Biochemist: Which surface of this DUF3284 domain-containing protein from Bacillota does the nanobody cover?

Structural biologist: It lies across helices near both ends of the chain and the neighboring strands. The structures and binding effects, however believable, are computed rather than measured.

Biochemist: The target sequence is MIQVQELLYIDAADFFKHIAESVAYDISEATGKKVRVKQLHKGFSYKKTMKNKVGRKGEVDINITEWDPPHIYKAEFSSYGGVNTLSYEIEDLADGRIGVTYSEDFKGRNRSSDWNFKLMNLFYKGRAKKRATRLLRAVEKYAQEEKAKENKIEDNQEA

The starting nanobody, our first template, is EVQLVESGGGLVQPGGSLRLSCTTSTSLSLFQAVGWYRQAPGKQRELVASITVDGDKYYADSMKGRFTISRDNARNTVFLEMNNLTTEDTAVYYCNAKLQLVPYSIMNYWGQGTQVTVSS

Numbering runs sequentially along each chain, without an antibody scheme. What happens with the nanobody replacements Gln32 to Gly in CDR1 and Asp54 to Tyr in CDR2?

Structural biologist: Predicted binding is about unchanged, so the template stays. Position 32 makes little contact either way. Asp54's salt bridges to target Arg127, Arg131 and Arg134 give way to tyrosine packing and a hydrogen bond, which may compensate.

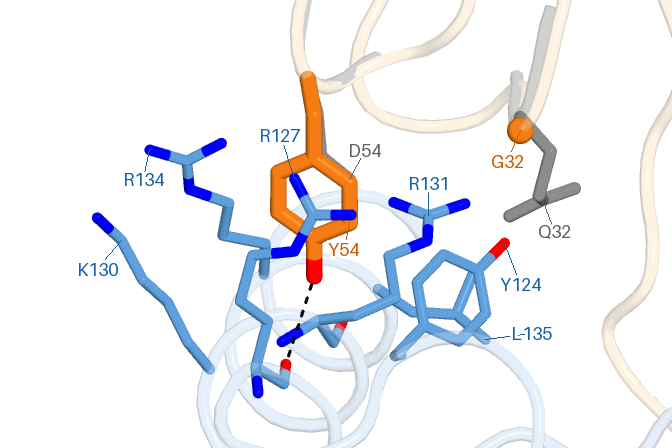
Gln32 to Gly and Asp54 to Tyr near target Arg127, Arg131 and Arg134, with old side chains gray, new ones orange and target residues blue. Dashes in these pictures mark polar contacts in a single prediction; a bond that most other predictions lack is treated as absent in the text.

Biochemist: And Leu99 to Arg with Tyr104 to Arg, in CDR3?

Structural biologist: That design is predicted to bind far worse. Position 99 stays peripheral, while Arg104 keeps tyrosine's contacts with target Met50 and Phe77 but loses Leu119. Added positive charge may suit this arginine-bearing surface poorly.

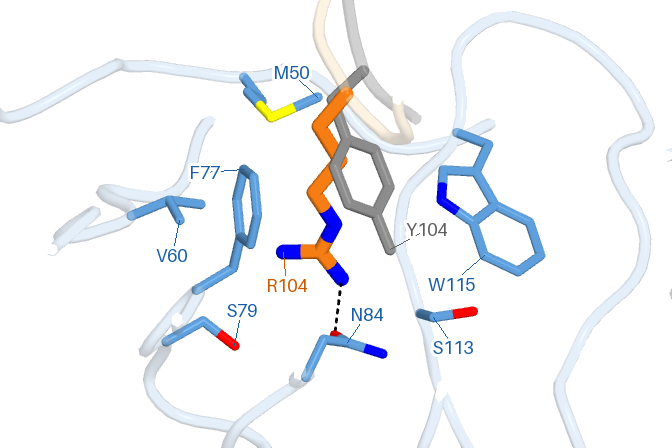
Tyr104 to Arg, with target Met50, Phe77 and Asn84.

Biochemist: What about Gln100 to Tyr with Pro103 to Ile?

Structural biologist: They come out behind in the prediction. Tyr100 only grazes the target, and Ile103 trades proline's contact with target Leu86 for Glu104 and Leu119. Losing the rigid proline may loosen the loop.

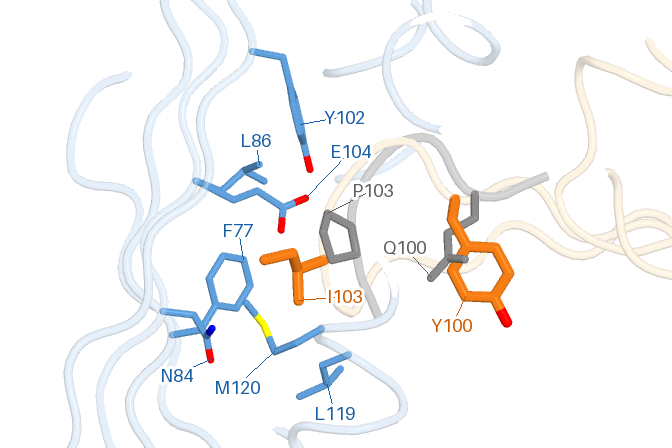
Gln100 to Tyr and Pro103 to Ile, with target Leu86, Glu104 and Leu119.

Biochemist: Val102 to Met with Tyr104 to Asp?

Structural biologist: This pair is predicted to bind worse. Met102 reaches beyond target Val23 to Ser22, Tyr73 and Leu86. But Asp104 loses target Met50 and Leu119 and sits near Asp26, where like charges may repel.

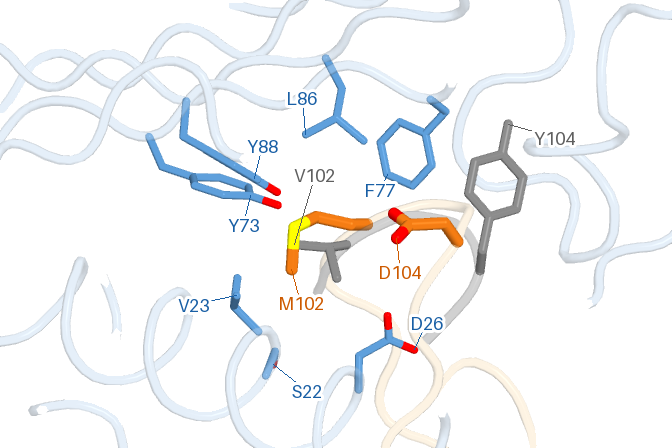
Val102 to Met and Tyr104 to Asp, with target Val23, Asp26 and Phe77.

Biochemist: How does Leu99 to Trp with Val102 to Tyr fare?

Structural biologist: It comes out far behind in the prediction. No reliable placement emerges, so contacts cannot explain it. Two large rings may crowd a loop where valine sat against target Val23.

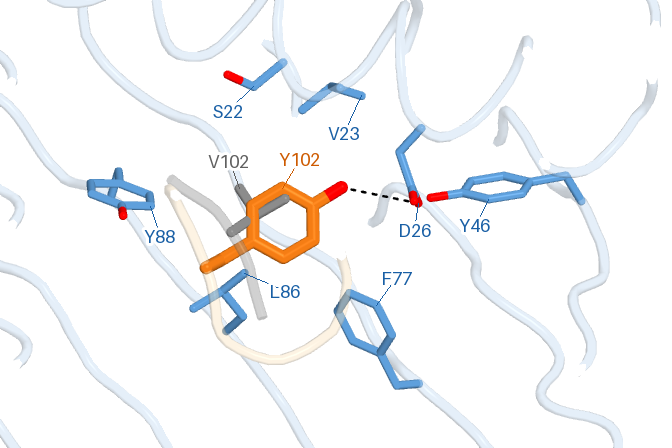
Val102 to Tyr, with target Ser22, Val23 and Tyr88.

Biochemist: And Val53 to Glu in CDR2, with Gln100 to Tyr?

Structural biologist: The design is predicted to bind worse. Tyr100 now meets target Leu119, but Glu53 loses valine's packing and backbone hydrogen bond to target Arg134. No salt bridge forms in return, despite the opposite charges.

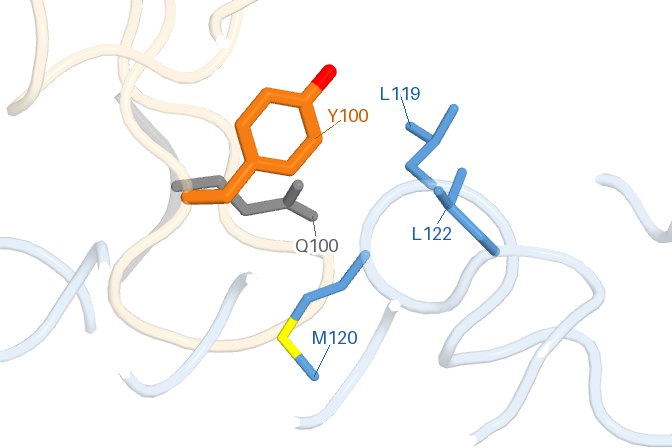
Gln100 to Tyr, with target Leu119, Met120 and Leu122.

Biochemist: What does Val102 to Pro do alone?

Structural biologist: It falls far behind in the prediction. Proline gives up target Val23 and merely brushes other residues, while the neighboring nanobody Leu101 loses target His18. Its constrained backbone probably distorts the loop.

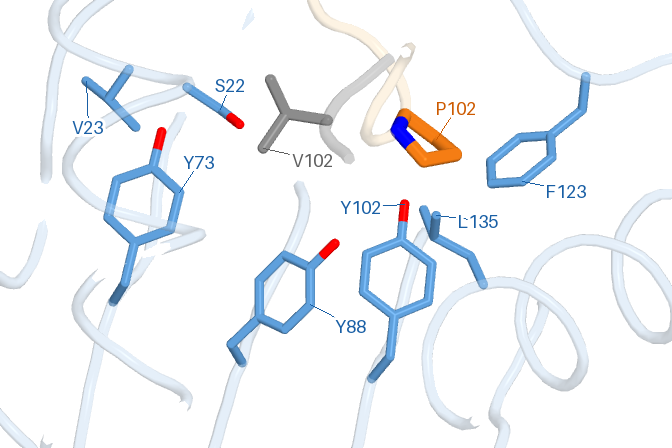
Val102 to Pro, with target Val23, Tyr88 and Leu135.

Biochemist: Asp54 to Arg with Leu101 to Met?

Structural biologist: They come out about level in the prediction. Arg54 swaps the salt bridges for a like charge near target Arg127, Met101 adds target Val139 to leucine's contacts, and the nanobody shifts. Those bridges seem dispensable, and we still have the original template.

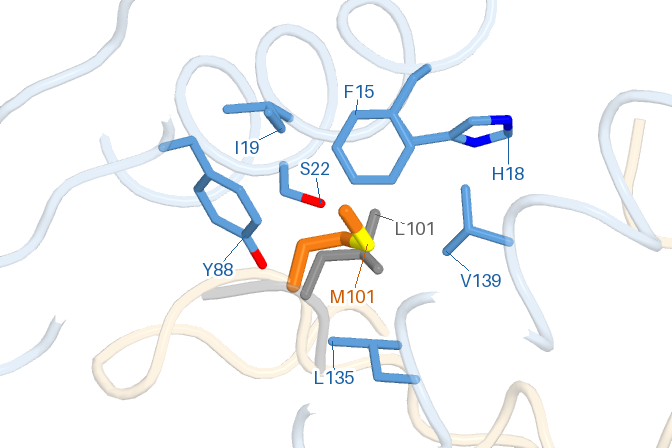
Leu101 to Met, with target His18, Ser22, Leu135 and Val139.

Biochemist: What about Asn108 to Asp, late in CDR3?

Structural biologist: It is predicted to bind better and becomes the template. Both side chains only skim target Tyr25, so direct contact doesn't explain the gain. Nanobody Ser105 acquires a hydrogen bond to target Asp26, hinting at an indirect effect on the loop.

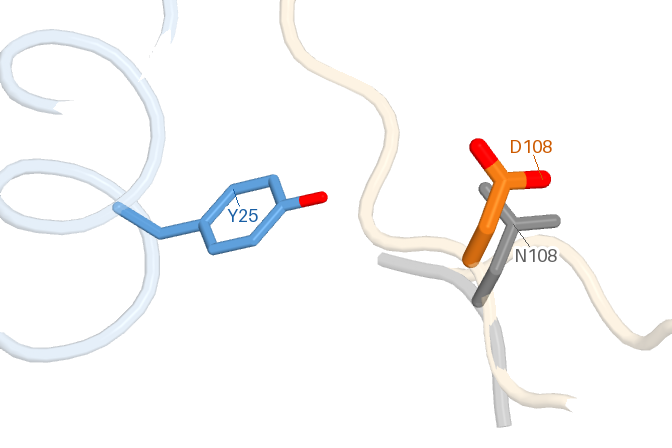
Asn108 to Asp, beside target Tyr25.

Biochemist: And Tyr104 to Asp with Ser105 to Ala?

Structural biologist: That comes out behind in the prediction. Asp104 forms a salt bridge with target Lys48 but again lies near Asp26, and Ala105 cannot keep serine's hydrogen bond to that aspartate. Either could be responsible.

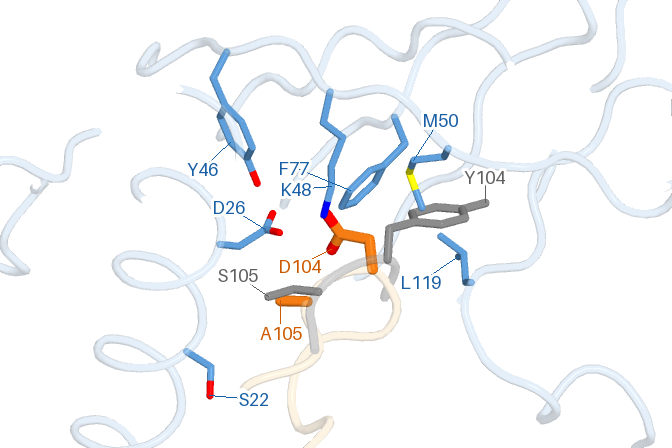
Tyr104 to Asp and Ser105 to Ala, with target Asp26, Lys48 and Phe77.

Biochemist: Tyr104 to Arg by itself?

Structural biologist: It is predicted to bind worse. Arginine retains target Met50 and Phe77, adding a hydrogen bond to Asn84 and a salt bridge to Glu104, so the contacts don't explain the loss. Perhaps this partly hydrophobic patch prefers a ring to a charge that must shed water.

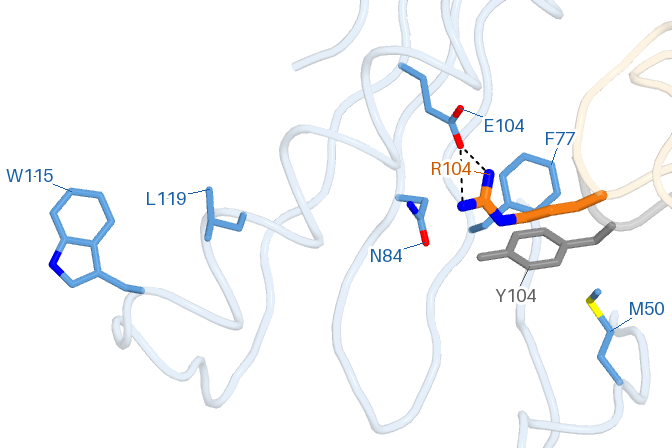
Tyr104 to Arg, with target Met50, Phe77, Asn84 and Glu104.

Biochemist: How about Met107 to Ile?

Structural biologist: Predicted binding hardly moves, and the template keeps methionine. Both hydrophobic side chains rest against target Ser22 and Tyr25, which apparently accept either shape.

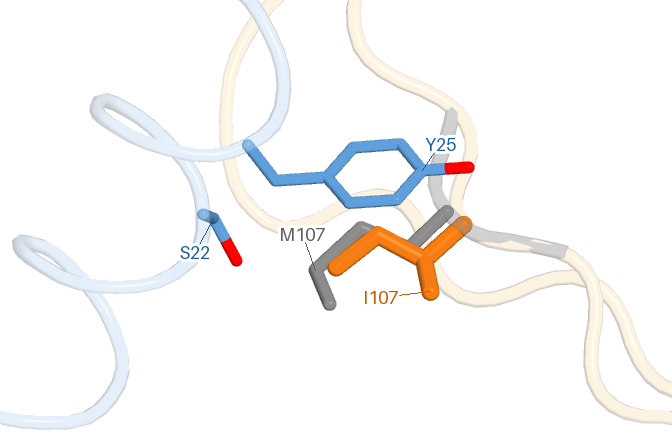
Met107 to Ile, with target Ser22 and Tyr25.

Biochemist: Gln32 to Glu with Ser105 to Tyr?

Structural biologist: The pair comes out ahead in the prediction, and both enter the template. Where glutamine had no stable partner, Glu32 forms salt bridges with target Arg131 and Arg134. Tyr105 loses serine's hydrogen bond to target Asp26, but nestles among Ser22, Val23, Tyr73 and Phe77 and hydrogen-bonds to Tyr73. The whole nanobody also shifts, so the credit cannot be divided.

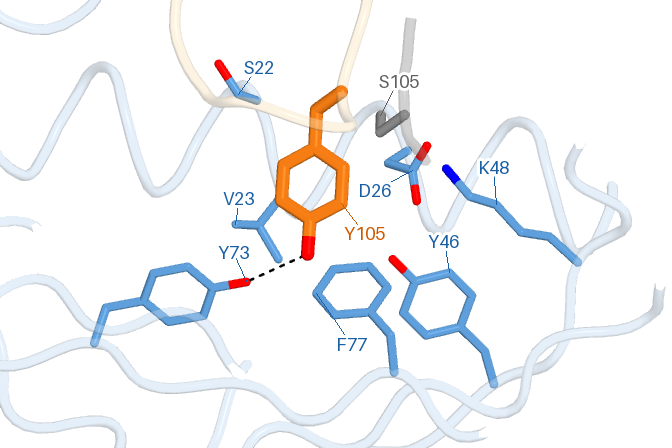
Ser105 to Tyr, with target Ser22, Val23, Asp26, Tyr73 and Phe77.

Biochemist: And Val102 to Leu with Tyr105 to Val?

Structural biologist: This design is predicted to bind better and becomes the template. In the shifted arrangement, Val102 touches target Ile19, Ser22 and Tyr88, and leucine adds Val23. Val105 keeps only target Ser22 and Asp26. The two may share the space better, with one growing as the other shrinks.

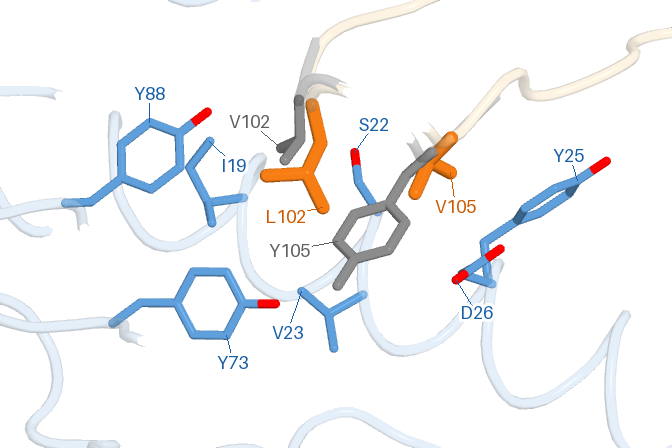
Val102 to Leu and Tyr105 to Val, with target Ile19, Ser22, Val23 and Tyr88.

Biochemist: What of Val105 to Ser with Ile106 to Tyr?

Structural biologist: They are predicted to bind far worse. Serine regains its hydrogen bond to target Asp26 but loses Ser22, while position 106 stays at the fringe of target Tyr25. Nanobody Ser25 and Ser27 also lose hydrogen bonds to target Lys149 and Glu145, suggesting a wider disturbance.

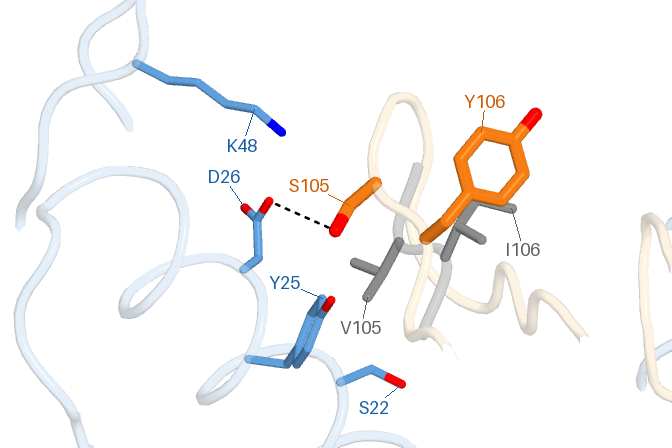
Val105 to Ser and Ile106 to Tyr, with target Ser22, Tyr25 and Asp26.

Biochemist: Gln100 to Asp with Leu102 to Gln?

Structural biologist: That lands far behind in the prediction. Asp100 turns a hydrogen bond with target Arg131 into a salt bridge. Gln102 forms hydrogen bonds but gives up packing against target Ile19, Val23 and Tyr88, probably a poor trade in a hydrophobic spot.

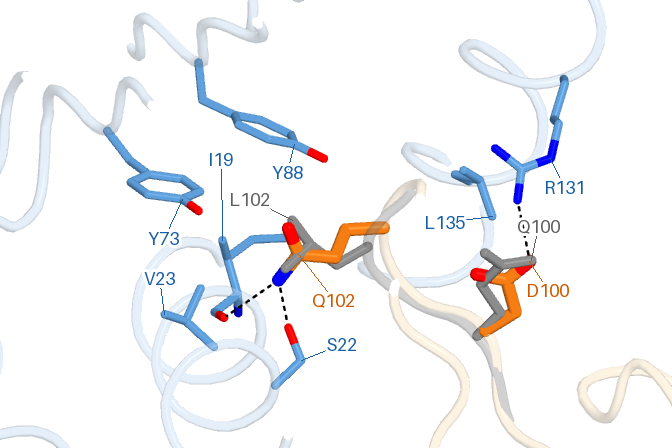
Gln100 to Asp and Leu102 to Gln, with target Ile19, Val23, Tyr88 and Arg131.

Biochemist: Which design is best overall?

Structural biologist: The template carrying Gln32 to Glu, Val102 to Leu, Ser105 to Val and Asn108 to Asp. It is predicted to bind far better than the start, with a confidently modelled interface.

Its sequence is EVQLVESGGGLVQPGGSLRLSCTTSTSLSLFEAVGWYRQAPGKQRELVASITVDGDKYYADSMKGRFTISRDNARNTVFLEMNNLTTEDTAVYYCNAKLQLLPYVIMDYWGQGTQVTVSS

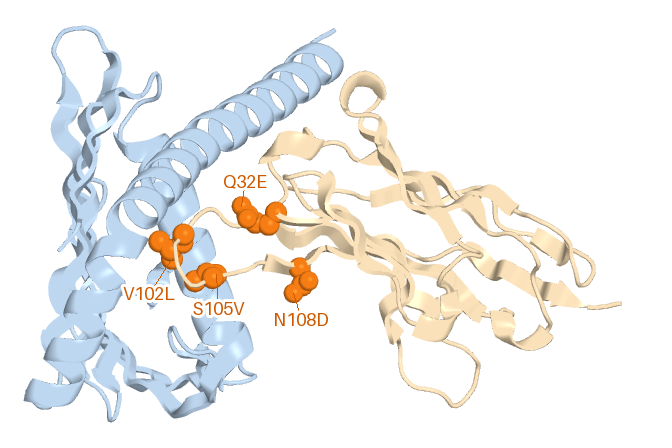
The final complex, with the target pale blue, the nanobody pale orange and side chains that differ from the start as orange spheres.

Biochemist: So what does this target want from a binder?

Structural biologist: The predictions favor a largely hydrophobic CDR3 with acidic residues nearby. At nanobody position 102 they favor a branched aliphatic side chain, leucine against target Ile19, Val23 and Tyr88, and at 104 a tyrosine over target Met50 and Phe77. Nanobody Val105 and a hydrophobic residue at 107 cover target Ser22, while Leu30 and Leu101 rest on target Ala138 and Tyr142. Nanobody Glu32 pairs with target Arg131 and Arg134, and aspartate is favored at 108.

They argue against proline at nanobody position 102 and charge at 104. Tyrosine or glutamine at 102, bulky replacements at 99 or 100, and removing Pro103 also look risky, though those appear only in pairs. Above all, avoid trading hydrophobic packing for an extra hydrogen bond or salt bridge.